The binder covers a largely helical surface of a DUF2087 domain-containing protein from Flavobacteriia, where aromatic and aliphatic side chains lie among charged residues and adjoining loops. It is a 93-residue minibinder that meets this surface with its second and third helices and the long loop between them. All structures and effects on binding described here are inferred by computation, and none has been observed experimentally.

Target sequence: MNEAEIWKQVEEFFVKNFDTEKNPPIETLLFLIGIQELGSGWQKYTKDDKINLIHIAVCRLLEPFGYYKFEGYDEEGWPKYEILENLPELKANEQQILMKKAIIQYFIDEDLLEKK

Starting binder sequence: SLKEKIKELQKRTKELKEEVIKLAKGKATPIEILLIKLAVVMLSPDEGPFDENDEDYKLFGLNNEENYQKFTIDVLLFIIEILEKMVEKYKNQ

Predicted structure:
Amino acid sequence: MNEAEIWKQVEEFFVKNFDTEKNPPIETLLFLIGIQELGSGWQKYTKDDKINLIHIAVCRLLEPFGYYKFEGYDEEGWPKYEILENLPELKANEQQILMKKAIIQYFIDEDLLEKK
Amino acid sequence: SLKEKIKELQKRTKELKEEVIKLAKGKATPIEILLIKLAVVMLSPDEGPFDENDEDYKLFGLNNEENYQKFTIDVLLFIIEILEKMVEKYKNQ
């Protein structure tokens, strides 16, 4: 299966669940993954908290690729990650490709994709 | 302005979120609850200075206020569509 076919299945997850006409923005997926990995749900969020949600999502997504390692939770309950490898400088299109690949791996690892 | 559009979309998001919670009566699925949580995140105040040097912001070009605002609008538009679909689902139950 190539990446385009797997990405289509990620998009179909939302169509199946919500009958949406729009594909989710990648940033929406990052927020959702961050919220899922944090586990808390009904708190008010500051601007810094929104940044931290994206940060933990990026860390979780890139951990299987060798960039980060999960190290437990801080006193406030936020996941902590150690940097294992610096990201290379990426152009905007390359960043998008990397993040789609990481999101695809996340869906595979969480068993969210249907088998044909 | 982008700030005024964000406030307008936040008002709509808040109305829809409150309607979904009322209509679902605690029967929302786990994925629906996650999306309601996203609505709560997007309704939080967007005040204070940016740290232009934040590495996660740089990754998505969000170290620029205009880009952050455009990103916020995109997320709000998507969650509004989802919330509208949830309202329709639960009105028909």

Step 1 introduces V75K into helix 3 of the starting design, where the valine only grazes target E27 and T28. Under V75K, predicted binding to the target is far worse, and the valine stays. The variant cannot be placed on the target with confidence, so its contacts are unknown. Although target E27 offers an opposite charge, a long, charged lysine may be hard to accommodate where the helix lies against the target.

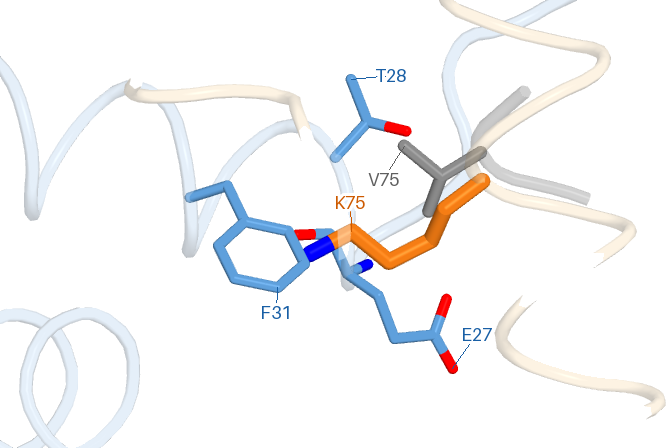
V75K, laid onto the earlier design's pose, is shown with the old side chain in gray, the new one in orange, and target E27, T28 and F31 in blue. Throughout, dashed lines are the polar contacts of just the one model drawn; the discussion ignores those that don't recur across predictions.

Step 2 makes D56K in the binder's loop, where the aspartate rests against target H55 and hydrogen-bonds to it. Against the starting design, D56K is predicted to give a far better binder, and it is carried forward. The lysine remains against target H55, forms a salt bridge with target D48 and hydrogen-bonds to target N52. Elsewhere, binder E47 gains a backbone hydrogen bond with target K47, binder Y57 bonds to target D48, and binder F78 reaches target F14. The charge reversal probably suits the acidic target D48 and may help the whole loop settle.

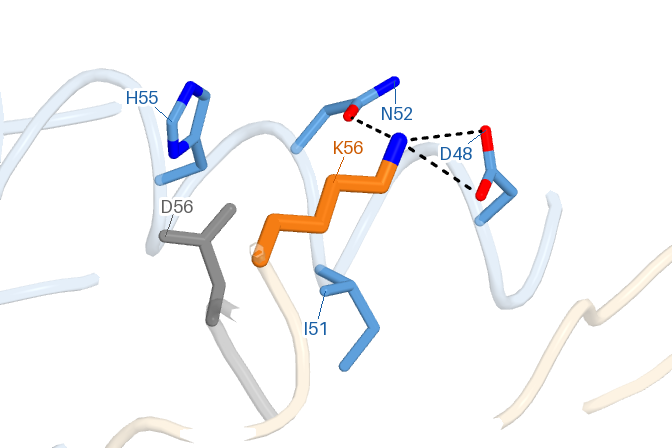
D56K is shown with target D48, I51, N52 and H55.

Step 3 tests L59F, replacing a loop leucine that contacts target V58 and Q95. In predicted binding, L59F versus the best design so far is roughly a tie, and the leucine is kept. The phenylalanine preserves those contacts and extends to target M99. There appears to be room for a ring, but little to gain from the added hydrophobic surface.

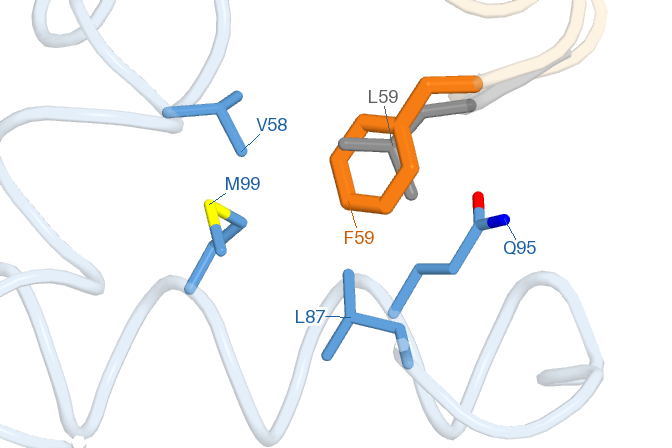
L59F is shown with target V58, L87, Q95 and M99.

Step 4 makes F78Y in helix 3, where the phenylalanine lies against target F14, T28 and the loop from K22 to P25. Computed affinity improves over the best design so far, and F78Y is carried forward with D56K. The tyrosine keeps the target loop and T28 as neighbors and exchanges target F14 for F18. Binder K85 gains contact with target T20 but loses its hydrogen bond to the target D19 backbone, while binder L35 and M86 part from target L32 and F18, respectively. A ring with a polar tip may suit this partly polar site, although no hydrogen bond from the hydroxyl appears to explain the gain.

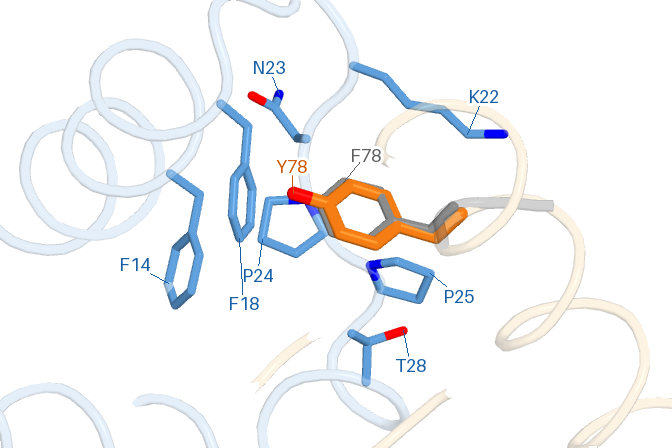
F78Y is shown with target F14, F18, K22 to P25, and T28.

Step 5 introduces K56H, replacing the loop lysine that pairs with target D48 and leans on target H55. Under K56H, modelled binding is worse, so the lysine stays. The histidine touches and hydrogen-bonds to target H55, much as the original aspartate does, but the salt bridge is gone. Contacts of binder V40 with target Q43 and binder Y78 with target F18 also disappear. A shorter, mostly neutral side chain probably cannot replace the charge pairing.

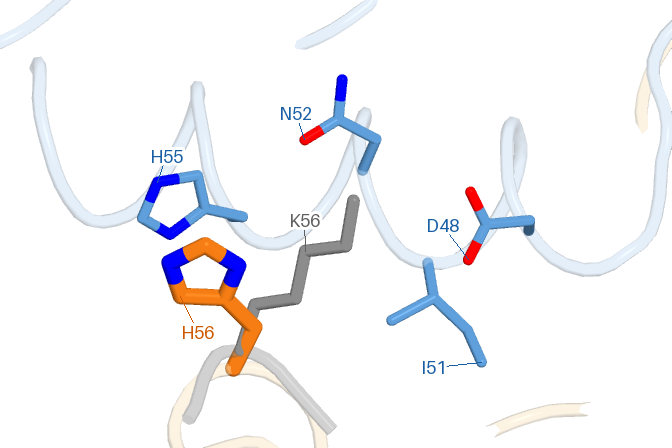
K56H is shown with target D48, I51, N52 and H55.

Step 6 places Q10R in helix 1, at a glutamine with no persistent target contact. Against the best design so far, Q10R is predicted to leave binding essentially unchanged, and it is not adopted. The arginine comes near the similarly charged target K50. Any repulsion seems small, perhaps because both side chains are flexible.

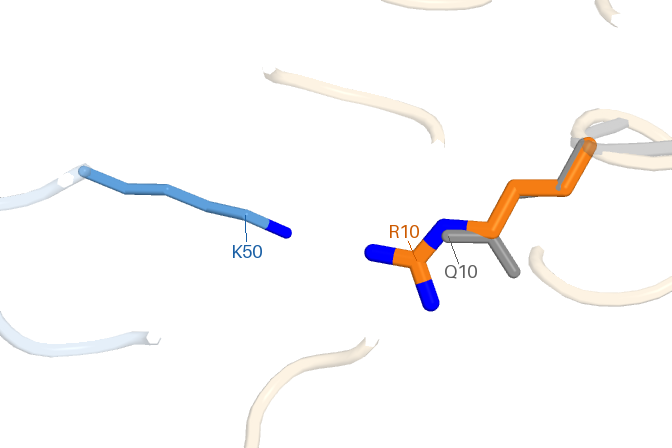
Q10R is shown with target K50.

Step 7 tests E47D at a loop residue whose backbone hydrogen-bonds to the backbone of target K47. The computed comparison with the best design so far is about even, and the glutamate remains. The aspartate keeps the backbone bond and adds a salt bridge to target K44, which binder P45 now also touches. The new charge pair may be too exposed to water to contribute much.

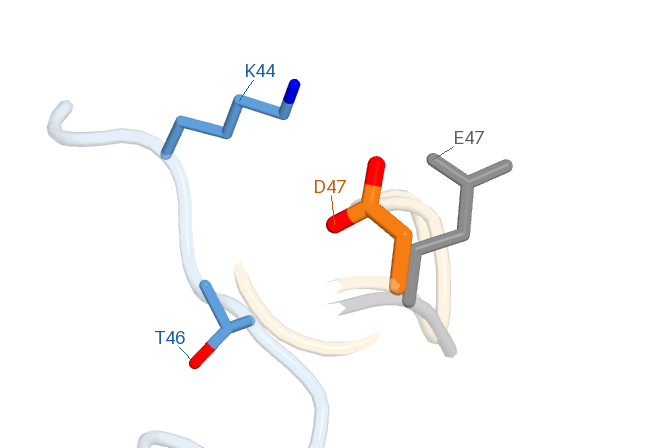
E47D is shown with target K44 and T46.

Step 8 makes E32F in helix 2, where the glutamate lies against target F18. Predicted affinity is diminished relative to the best design so far, and the mutation is set aside. The phenylalanine finds no lasting partner on the target. Binder I36, K37 and V40 come against target W42, while binder V40 loses target Q43 and binder D46 loses its packing against target K47. The bulky ring may shift the helix, and an aromatic neighbor is evidently no guarantee of ring stacking.

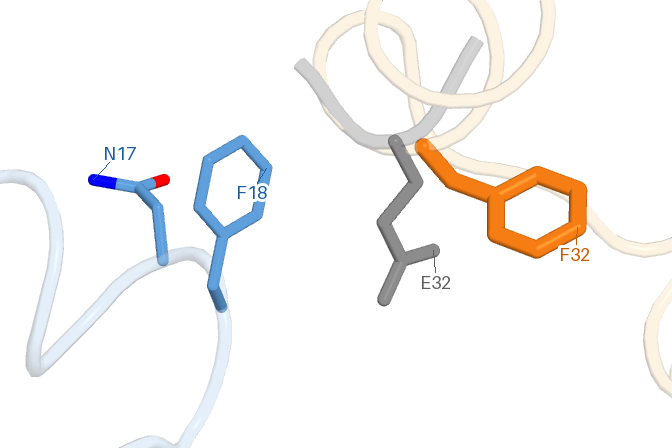
E32F is shown with target N17 and F18.

Step 9 introduces K56Y at the loop lysine that forms a salt bridge to target D48 and contacts target H55. Under K56Y, binding is expected to be worse, and the lysine is retained. The tyrosine lies against target H55 but has no charge to offer target D48. Binder L35 gains target L32, and binder I36 and V40 gain target W42, whereas binder V40 and Y78 lose target Q43 and F18, respectively. Together with the aspartate and histidine results, this suggests that the lysine's advantage comes from its positive charge and reach.

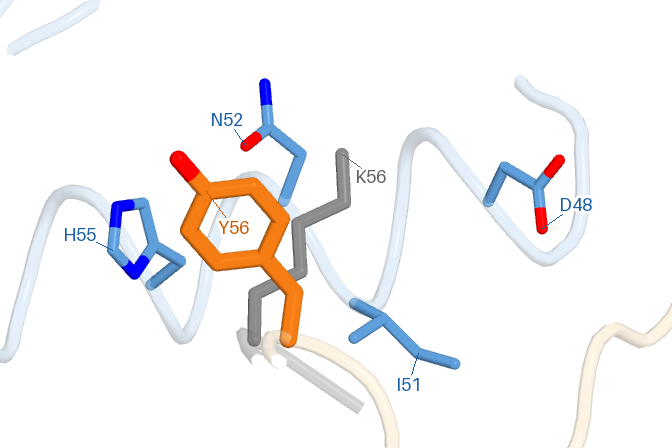
K56Y is shown with target D48, I51, N52 and H55.

Step 10 makes F71M in helix 3, where the phenylalanine contacts target E27, F31 and I54. Against the best design so far, F71M is predicted to give a better binder, and it joins D56K+F78Y. The methionine retains target E27 and F31 but no longer reaches I54. Binder D74 ceases to sit close to the similarly charged target E27, and binder Y78 loses target F18. A flexible hydrophobic chain may fit more easily than a rigid ring and allow the acidic groups to separate, though the contacts do not establish this.

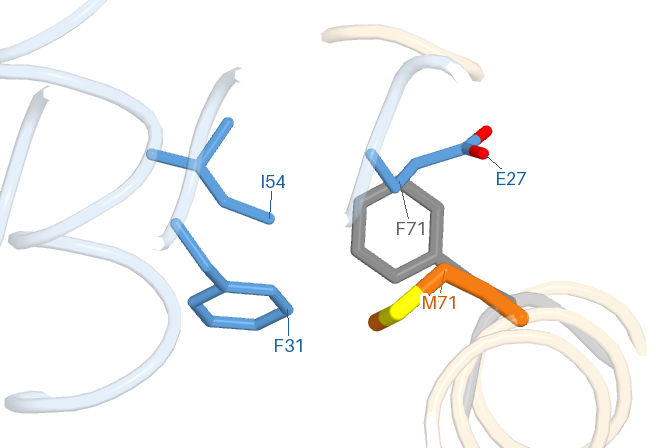
F71M is shown with target E27, F31 and I54.

Step 11 tests L34V in helix 2, at a leucine that touches target L32, I35 and Q36. Predicted binding favors neither L34V nor the best design so far, so the leucine stays. The valine holds target L32 and I35 but falls short of Q36, and binder I31 loses target F13. The retained aliphatic contacts are probably the ones that matter at this position.

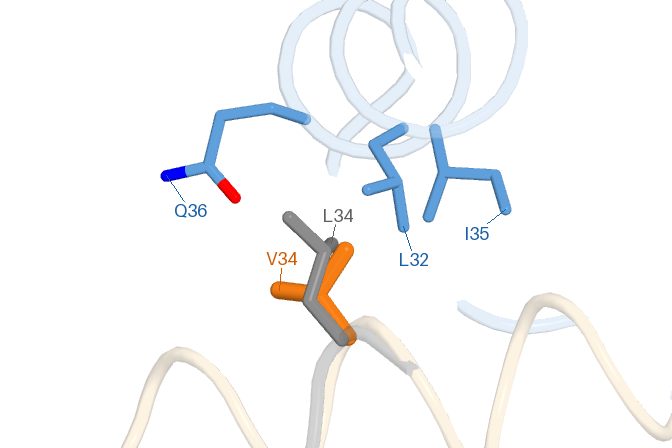
L34V is shown with target L32, I35 and Q36.

Step 12 introduces E81V in helix 3, where the glutamate hydrogen-bonds to target T20 and rests against target K22. Computed affinity stays near that of the best design so far, and the mutation is not taken up. The valine keeps the contact with target K22 and gives up the hydrogen bond, while binder K85 regains its bond to the target D19 backbone. These polar interactions may offset each other, or each may be worth little.

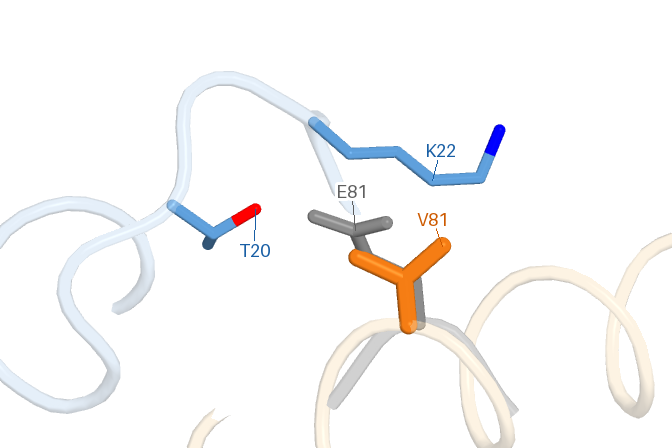
E81V is shown with target T20 and K22.

Step 13 makes P49A at a loop proline that only brushes target D48. Under P49A, modelled binding is essentially unaffected, and the proline is kept. The alanine makes no consistent contact with the target. The loop apparently does not need the rigidity of proline here to present its other side chains.

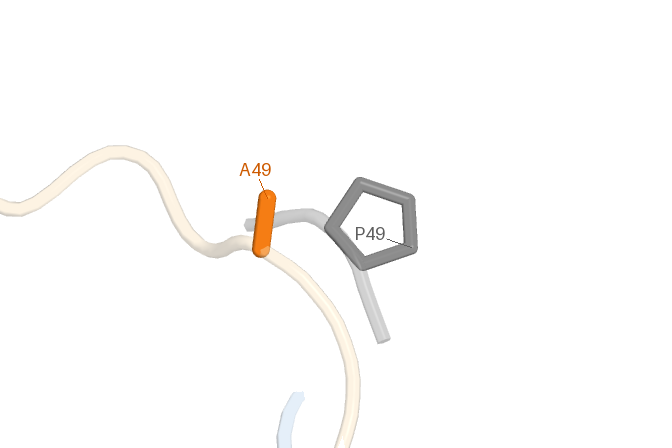
P49A is shown with no target residue close enough to be drawn.

Step 14 tests Y57F at a loop tyrosine that contacts target D48 and I51 and hydrogen-bonds to the former. Against the best design so far, Y57F is predicted to give a comparable binder, and the tyrosine remains. The phenylalanine loses target D48 but stays against target I51. This suggests that the hydroxyl is dispensable when the ring is preserved.

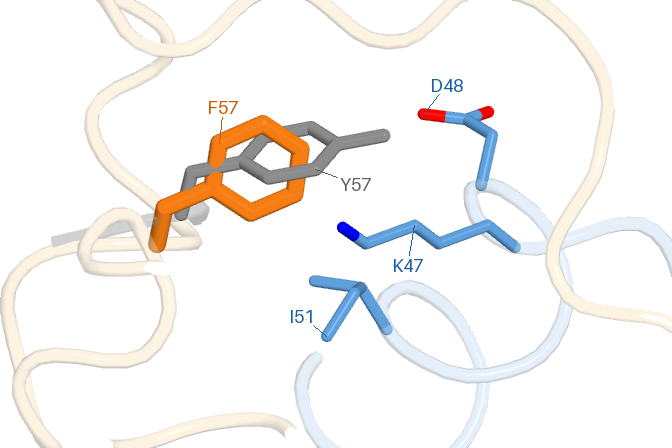
Y57F is shown with target K47, D48 and I51.

Step 15 introduces I31L in helix 2, where the isoleucine sits against target F13, N17 and F18. In computed binding, I31L versus the best design so far is close to a tie, and the isoleucine stays. The leucine touches the same residues, while binder Y78 regains target F18 and binder L34 loses target Q36. Either isomer seems able to cover this aromatic patch.

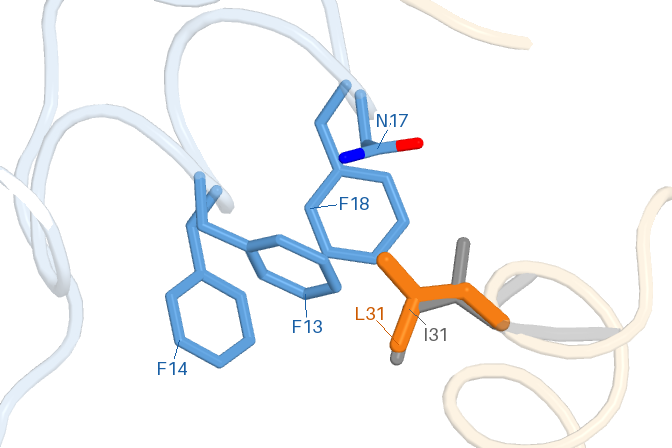
I31L is shown with target F13, F14, N17 and F18.

Step 16 makes E47A at the loop glutamate that shares a backbone hydrogen bond with target K47. Predicted affinity is approximately retained from the best design so far, which stays as it is. The alanine makes the same bond, although binder Y57 loses its packing against target D48. As with E47D, the tolerance probably arises because the interaction runs through the main chain.

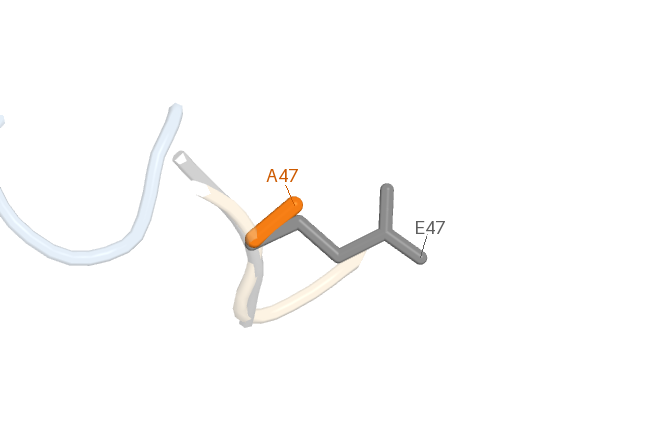
E47A is shown with no target residue near enough to appear.

Step 17 tests I82H in helix 3, where the isoleucine lies against target F18 and T20. Under I82H, predicted binding is far worse, and the isoleucine is kept. The histidine touches the same target residues, but packing is lost between binder E32 and target F18, binder Y57 and target D48, and binder V75 and target E27. Binder K56 gains a hydrogen bond to target N52. The local contacts do not explain so large a loss, which may reflect the cost of burying a polar ring against target F18.

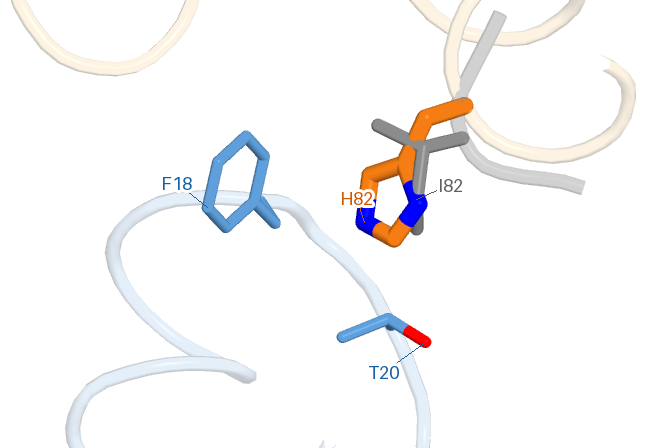
I82H is shown with target F18 and T20.

The best design overall is D56K+F78Y+F71M. It is predicted to bind far better than the starting design, and its interface is modelled with confidence.

Final binder sequence: SLKEKIKELQKRTKELKEEVIKLAKGKATPIEILLIKLAVVMLSPDEGPFDENDEKYKLFGLNNEENYQKMTIDVLLYIIEILEKMVEKYKNQ

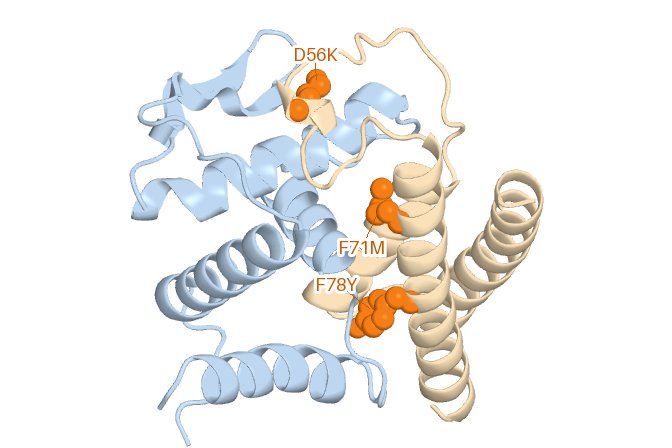
The whole final complex is shown with the target in pale blue, the binder in pale orange, and the side chains that differ from the start as orange spheres.

Against this target, the predictions favor hydrophobic helix faces joined by a loop that complements nearby charges. On helix 2, binder I31, L34, L35, L38, V41 and M42 cover a surface that includes target F13, F18, F31, L32 and I35, with conservative aliphatic changes tolerated at positions 31 and 34. On helix 3, they favor methionine over phenylalanine at 71, valine at 75, tyrosine at 78 against the target's K22 to P25 loop, and isoleucine at 82 beside target F18. In the binder's loop, the clearest preference is for lysine at 56, within reach of target D48. Nearby, a ring at binder position 57 meets target I51, and binder L59 and F60 cover target L30, I54, V58 and M99.

The predictions weigh most heavily against lysine at binder position 75 and histidine at 82, suggesting that both sites should stay nonpolar. They also disfavor phenylalanine at 32 and the acidic or neutral residues tried at 56. Binder positions 10, 47, 49 and 81 tolerate the changes tested, and an added contact, such as a salt bridge from 47 or the longer reach of a ring at 59, does not by itself improve predicted binding.